Mutating a minibinder against a Campylobacter ATP/GTP binding protein

The target was an ATP/GTP binding protein from Campylobacter.

Target sequence: MSKKFELILSENELLNLVKILPKDGVIVLKGNLASGKTTLVKQIVKFHGISEVATSPTFSVMQNYGEIYHYDIYNSGFEGILKNGLYENFFEDGLHLVEWGDENLMKLLEKFGLDYCVVEIENLDKKRKYKVSYA

Starting binder, 92 residues: PDFEAMFARLREVAGEDVAEFAEQRYKHASKQLAKGATREKMERLMAKVERKVEELLQTMNPEQQRALLAFKRALREYVREGVEELERRRGQ

A model of the two together, with the target as the first chain:
Amino acid sequence: MSKKFELILSENELLNLVKILPKDGVIVLKGNLASGKTTLVKQIVKFHGISEVATSPTFSVMQNYGEIYHYDIYNSGFEGILKNGLYENFFEDGLHLVEWGDENLMKLLEKFGLDYCVVEIENLDKKRKYKVSYA
Amino acid sequence: PDFEAMFARLREVAGEDVAEFAEQRYKHASKQLAKGATREKMERLMAKVERKVEELLQTMNPEQQRALLAFKRALREYVREGVEELERRRGQ
Repeated sequence: MSKKFELILSENELLNLVKILPKDGVIVLKGNLASGKTTLVKQIVKFHGISEVATSPTFSVMQNYGEIYHYDIYNSGFEGILKNGLYENFFEDGLHLVEWGDENLMKLLEKFGLDYCVVEIENLDKKRKYKVSYA
Repeated sequence: PDFEAMFARLREVAGEDVAEFAEQRYKHASKQLAKGATREKMERLMAKVERKVEELLQTMNPEQQRALLAFKRALREYVREGVEELERRRGQ
């Protein structure tokens, strides 16, 4: 893809990543269980001045905090994005944070010309490695 | 312009993915105009459409290109007319 970088950060250094991530469009969050996807979402929401504490929308698949839309497709997968036209919400202005996004989601975003980046999170002892790729 | 005819033509010559792209971009533009979107917002919307159209054209034959460009031209005019109507209502 066109642009990539990596950072190895402890949790207290996470702002260094958050402040350079896109302020709008779609961010696809990848990583195993307990890799820190939701922790990153919480820091992003906080960075944008939102006092509400983000939690993963396990049953609703999506919820929003101001102009930040938060999706968790762990249970429903890509099919959950297709159901009831949920994917149409990605056209709304704002920042869309998708936990558990996959290749099918990225193909859909590309089909519709929607900007996105991918943040892949990997545990590395007491730190985490964040691999960021722009599409 | 008859957008349904354009979507059908795009599906015929360029395939389902291109037709769905056009349909969803029209649907989104129409929805934003109905909400009273600003000129600036509609310009950003059109810029994204035009960027994707330029990407698609690089892999298309002339018949496909003509169909896609006809859609782009129609959508741009639809958006322009919609924005002008909204601005007239606000200026009245």

All structures and effects described here were computed, and none was measured in an experiment.

The first round tried Q24M in the binder's second helix, where Gln24 hydrogen-bonded to the target's Tyr87 and rested against Tyr87 and Phe112. Of the two designs, the variant was the better predicted binder, and it became the baseline. Met24 gave up the hydrogen bond but lay against Tyr87, Glu88, Phe91 and Phe112. A flexible, nonpolar side chain probably suited this largely aromatic patch better than an amide.

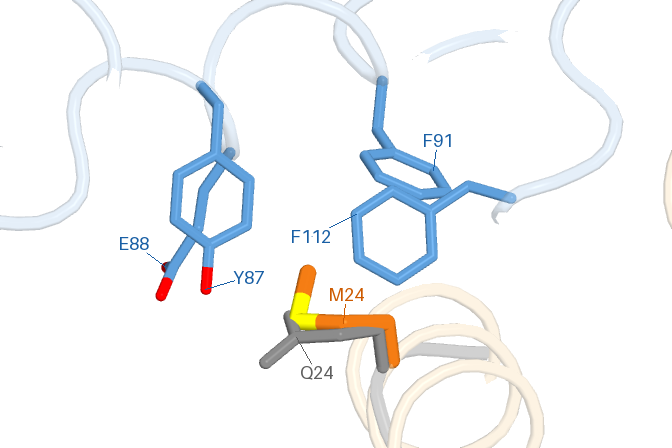
Q24M beside the target's Tyr87, Glu88, Phe91 and Phe112, with the old side chain in gray, the new one in orange and target residues in blue. Dashes in these pictures mark polar contacts in a single prediction; the text goes by what most predictions agree on, which may be fewer bonds.

Round two made E23Q next door, where Glu23 had no lasting contact with the target. Predicted affinity came out about level, so the baseline stayed. Gln23 made no steady contact either, which likely explains why losing the charge mattered so little.

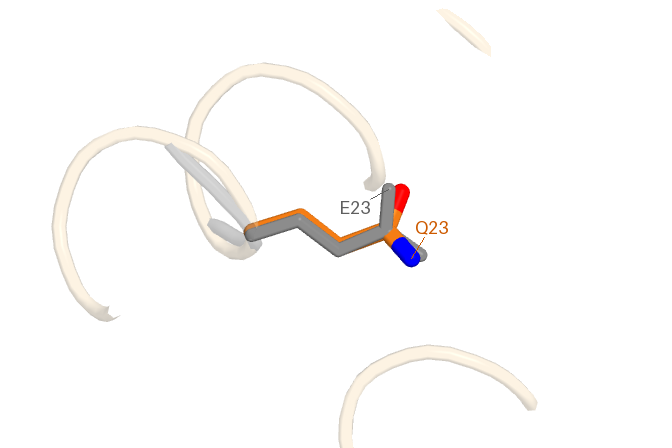
E23Q, with no target residue near enough to be drawn.

Round three, K27D, replaced a lysine that formed a salt bridge with the target's Glu88. The variant was expected to bind less avidly than the baseline and was dropped. Asp27 found no partner, the binder's Lys31 switched from Glu92 to Glu88, and Met24 lost touch with Glu88. An acid was probably a poor neighbor for this acidic stretch of the target.

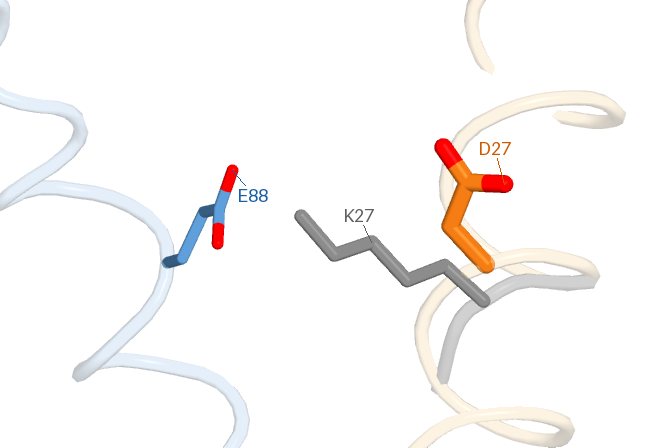
K27D and the target's Glu88.

Round four tested K52E in the third helix. Lys52 hydrogen-bonded to the backbone of the target's Glu110 and leaned on Gly113. The modelled grip loosened sharply, and the mutation was discarded. The variant could not be placed on the target with confidence, so its contacts were unknown. Glutamate cannot donate a hydrogen bond to a backbone carbonyl as lysine can, which may have been the trouble.

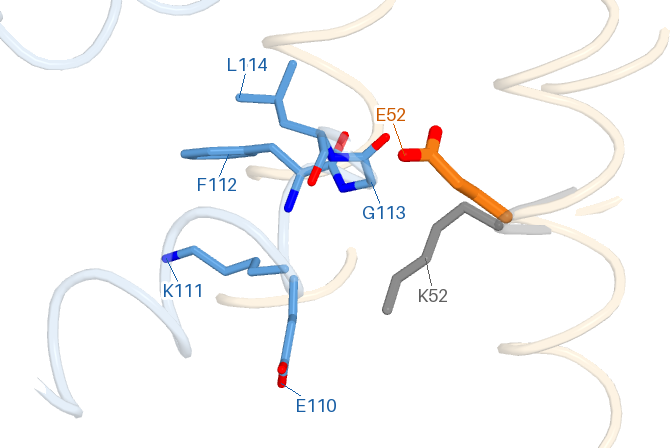
K52E, overlaid on the earlier design's pose, near the target's Glu110, Lys111, Phe112, Gly113 and Leu114.

In round five, F21L changed a residue that sat against the target's Phe112. Swapped into the baseline, it impaired predicted binding and was not kept. Leu21 still touched Phe112, and the binder's Gln32 gained a hydrogen bond to Glu92. The contacts alone did not explain the decline, though leucine may have covered the target's ring less well than another ring did.

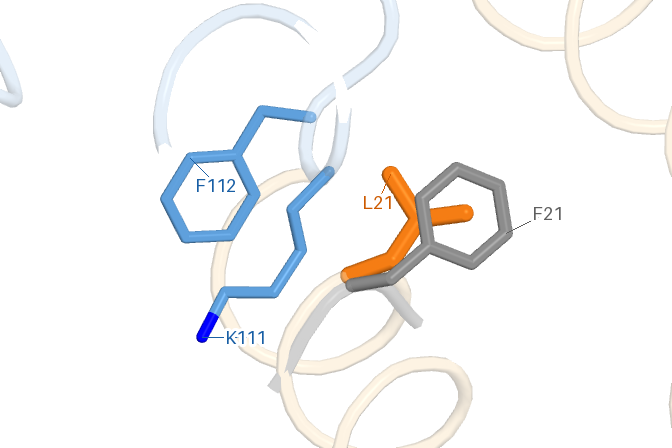
F21L beside the target's Lys111 and Phe112.

Round six was R25M. Arg25 lay against the target's Phe91 and hydrogen-bonded to the backbone at Phe112 and Gly113. Between variant and baseline, the prediction favored the baseline. Met25 kept the Phe91 contact, and Gln32 again reached Glu92, but the backbone bonds were gone. Methionine has no side-chain donor, which likely left that loop unanchored.

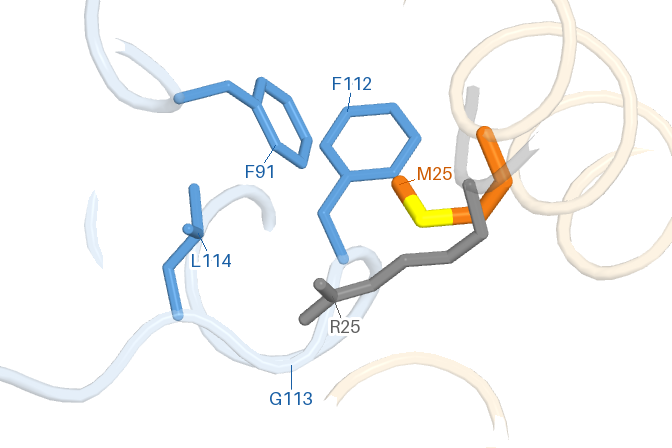
R25M with the target's Phe91, Phe112, Gly113 and Leu114.

Round seven combined K27E and R51K, at residues that formed salt bridges with the target's Glu88 and Asp115, respectively. Computed affinity went down, and neither mutation was retained. Lys51 preserved its bridge, while Glu27 had no stable partner. Elsewhere on the binder, Lys31 moved from Glu92 to Glu88, Gln32 and Lys41 picked up Glu92, and His28 lost its hydrogen bond to the backbone of Phe91. The resemblance to K27D suggested that an acid at 27 was again unwelcome, but the two effects could not be separated.

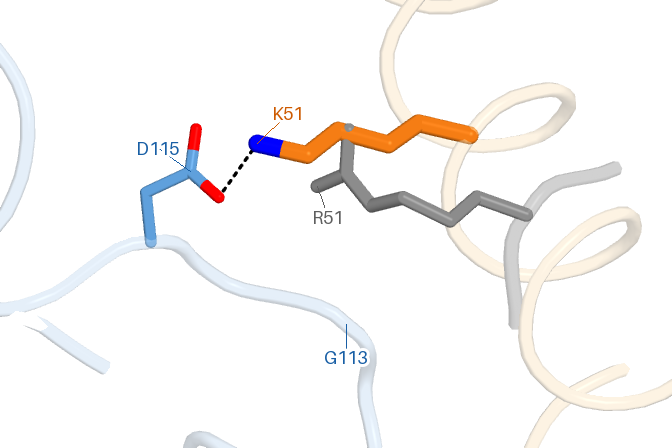
R51K near the target's Gly113 and Asp115.

Round eight paired K35R with R44E. Lys35 formed a salt bridge with the target's Glu92, while Arg44, which had paired with Asp93 in the starting design, had no steady contact by this point. The variant was predicted to bind more avidly and became the baseline, carrying both mutations. Arg35 held the same bridge, and Glu44 stayed unengaged. Arginine's broad guanidinium group may have held the carboxylate better, but the contacts showed no clear cause, and neither mutation was tested alone.

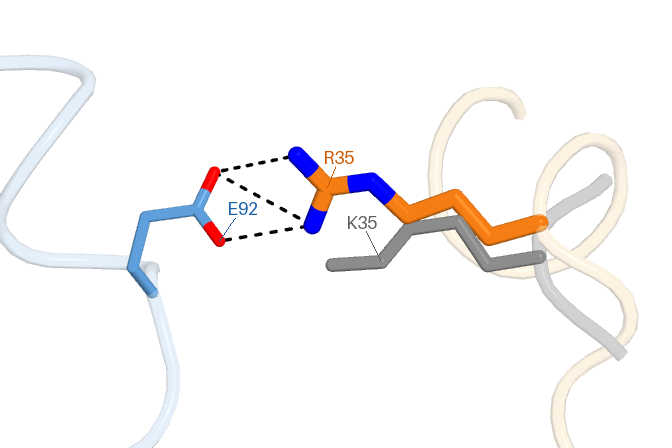
K35R and the target's Glu92.

Round nine tried R35M on that arginine, the partner of Glu92. The predicted hold on the target slackened, so Arg35 stayed. Met35 made no lasting contact, and although the binder's Lys52 newly touched Lys111, this apparently did not make up for the lost charge pair.

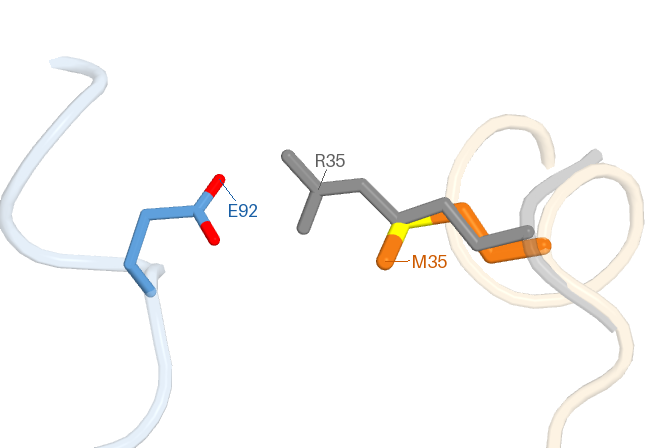
R35M and the target's Glu92.

Round ten made M24Y, at the methionine nestled among the target's Tyr87, Glu88, Phe91 and Phe112. The substitution severely damaged modelled binding and was rejected. No reliable placement of the binder emerged. A plausible reading was that a rigid ring with a polar tip could not fit a space to which methionine could adapt.

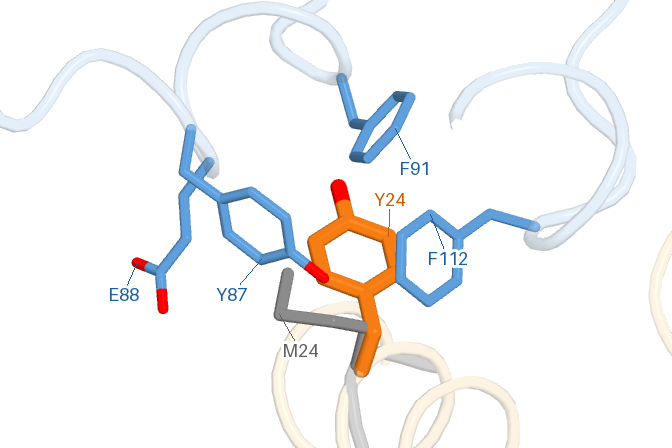
M24Y with the target's Tyr87, Glu88, Phe91 and Phe112.

Round eleven tested K41N in the third helix, where the baseline's Lys41 formed a salt bridge with the target's Asp93. Of the pair, the baseline remained the stronger predicted binder. Asn41 had no steady contact, presumably because it was shorter and uncharged. Lys52 again gained a contact with Lys111.

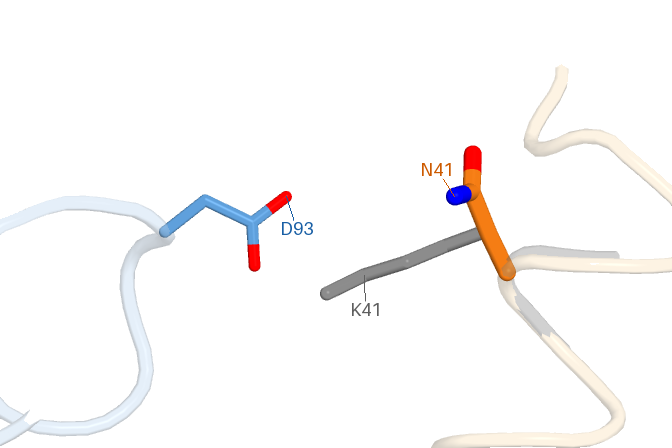
K41N and the target's Asp93.

Round twelve revisited Phe21, the neighbor of the target's Phe112, with F21V. Predicted affinity fell, and the phenylalanine was kept. Val21 touched both Lys111 and Phe112, while the binder's Lys52 left Gly113, settled against Phe112 and hydrogen-bonded to the backbone of Lys111. As with leucine, a smaller aliphatic group seemed a poor substitute for the ring, despite the added contacts.

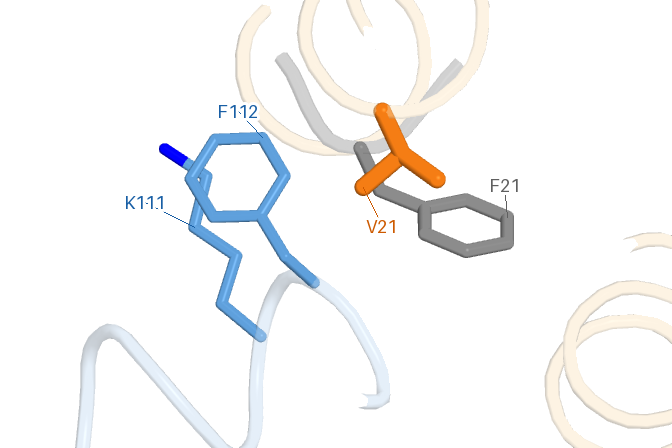
F21V beside the target's Lys111 and Phe112.

In round thirteen, E20A replaced a glutamate that formed a salt bridge with the target's Lys111. The variant was expected to bind far less avidly than the baseline and was set aside. Ala20 touched Phe112 but could offer the lysine no counter-charge. The size of the drop suggested that this bridge was a major anchor.

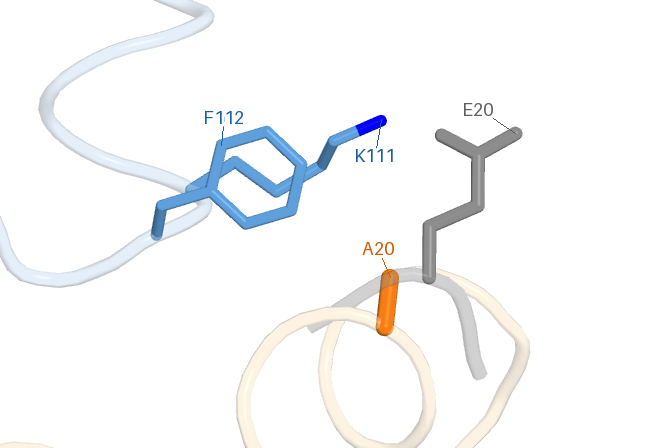
E20A near the target's Lys111 and Phe112.

Round fourteen tried D17E. Asp17 both rested against the target's Lys111 and formed a salt bridge with it. The computed grip weakened, leaving the baseline unchanged. Glu17 still touched the lysine but no longer made the bridge, probably because the extra methylene carried its carboxylate out of position.

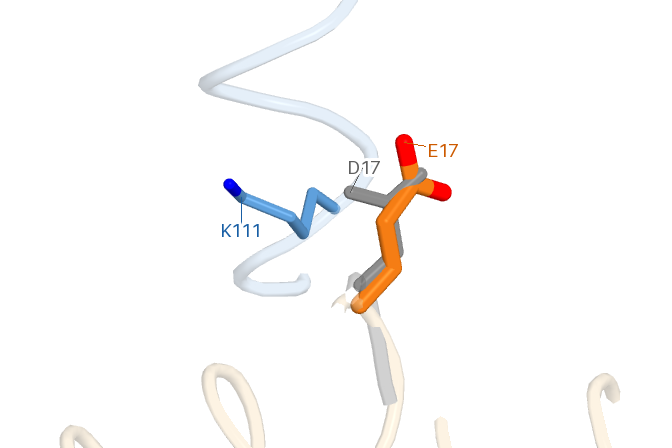
D17E and the target's Lys111.

Round fifteen introduced F21Y and R25N together. Phe21 contacted the target's Phe112, and Arg25 lay on Phe91 while bonding to the backbone of Phe112 and Gly113. Placed in the baseline, the pair reduced predicted binding and was dropped. Tyr21 stayed on Phe112, but Asn25 only grazed Phe91 and Phe112, and His28 lost its backbone bond to Phe91. Asparagine was probably too short to reach the loop, though the tyrosine may also have contributed.

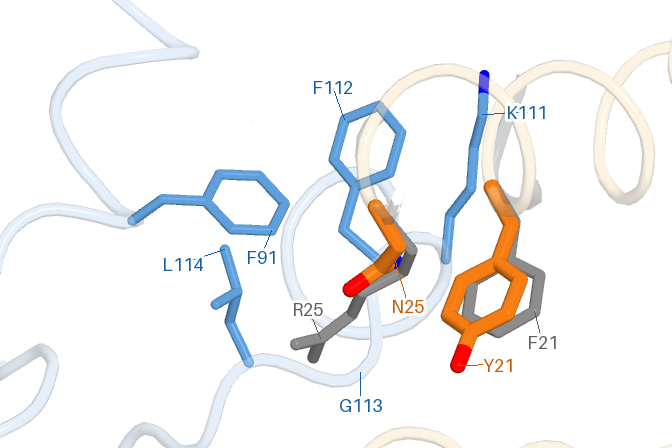
R25N and F21Y with the target's Phe91, Lys111, Phe112, Gly113 and Leu114.

Round sixteen applied M24Q, returning the methionine that touched Tyr87, Glu88, Phe91 and Phe112 to its starting identity. The baseline was the better binder in the prediction, and Met24 stayed. Gln24 regained the hydrogen bond to Tyr87 and lay against Phe91 and Phe112, but no longer packed against Tyr87 or Glu88. As in round one, broad nonpolar contact appeared to be worth more than the polar bond.

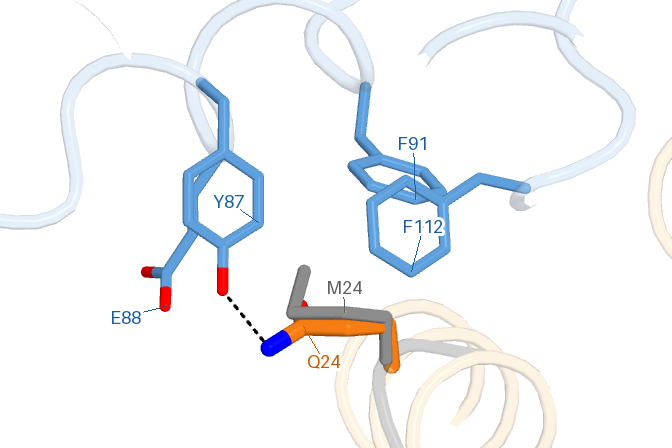
M24Q among the target's Tyr87, Glu88, Phe91 and Phe112.

Round seventeen made R25E, at the arginine spanning the target's Phe91 and the backbone of Phe112 and Gly113. Modelled affinity plunged, and the variant was discarded. Glu25 hardly reached Phe91 or Phe112, and His28 again lost its backbone bond. Glutamate likely failed on both packing and polarity, bringing a negative charge toward carbonyls that needed a donor.

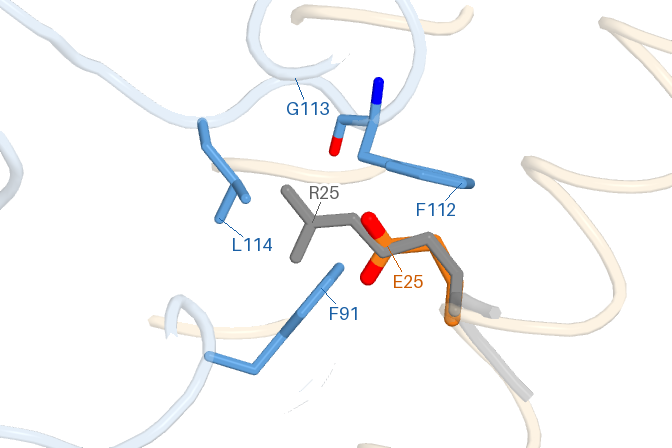
R25E with the target's Phe91, Phe112, Gly113 and Leu114.

Round eighteen tried R25W, again replacing the arginine that touched Phe91 and bonded to the Phe112 and Gly113 backbone. This variant was predicted to bind more avidly and became the baseline. Trp25 lost the Gly113 bond but kept the one to Phe112, and lay against both Phe91 and Leu114. Tryptophan pairs a wide nonpolar face with an NH donor, probably supplying a combination of reach, packing and hydrogen bonding that methionine, asparagine and glutamate could not.

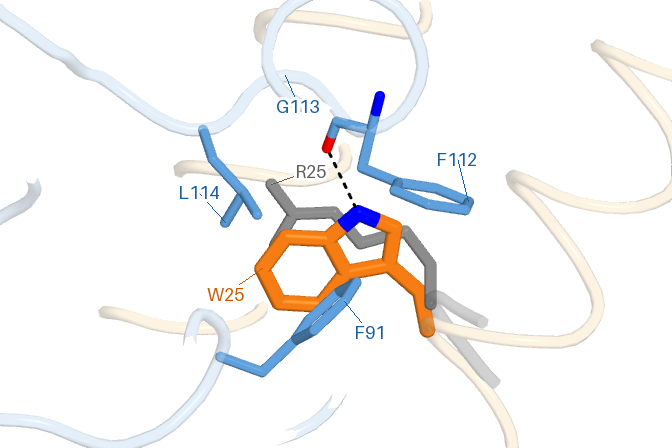
R25W with the target's Phe91, Phe112, Gly113 and Leu114.

That variant was the best design overall, carrying Q24M, R25W, K35R and R44E. Its interface was modelled with confidence, and it was predicted to bind far better than the starting design.

Final sequence: PDFEAMFARLREVAGEDVAEFAEMWYKHASKQLARGATREKMEELMAKVERKVEELLQTMNPEQQRALLAFKRALREYVREGVEELERRRGQ

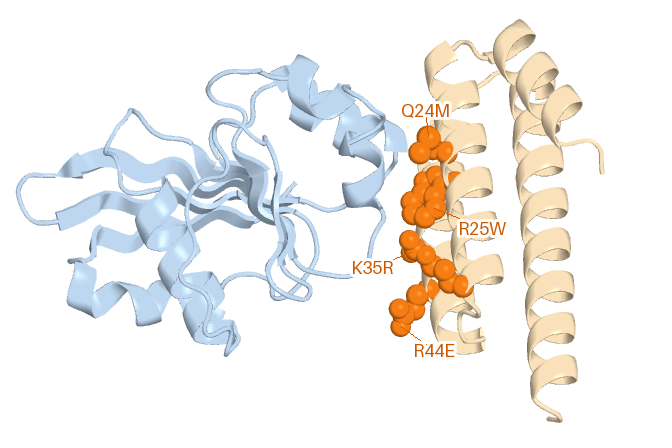
The final complex, with the target in pale blue, the binder in pale orange and the side chains that differ from the start as orange spheres.

For this target, the predictions favored a nonpolar center on the binder's second helix, covering the target's Tyr87, Phe91, Phe112 and Leu114. That meant phenylalanine at binder position 21, a flexible methionine at 24, and a large side chain able to donate a hydrogen bond at 25, where tryptophan did best. The binder's His28 and Lys52 added bonds to the target's backbone, though His28 was never mutated.

Around that center, the predictions favored complementary charges. The target's Lys111 was best served by a short aspartate at 17 and a glutamate at 20. Its acidic residues paired with basic ones on the binder: Glu88 with Lys27, Glu92 with Lys31 and Arg35, Asp93 with Lys41, and Asp115 with Arg51. The costliest changes in the models were an acid at 25 or 52, tyrosine at 24 and alanine at 20. Also disfavored were an acid at 27, smaller aliphatic residues at 21, and losing the charge at 35 or 41.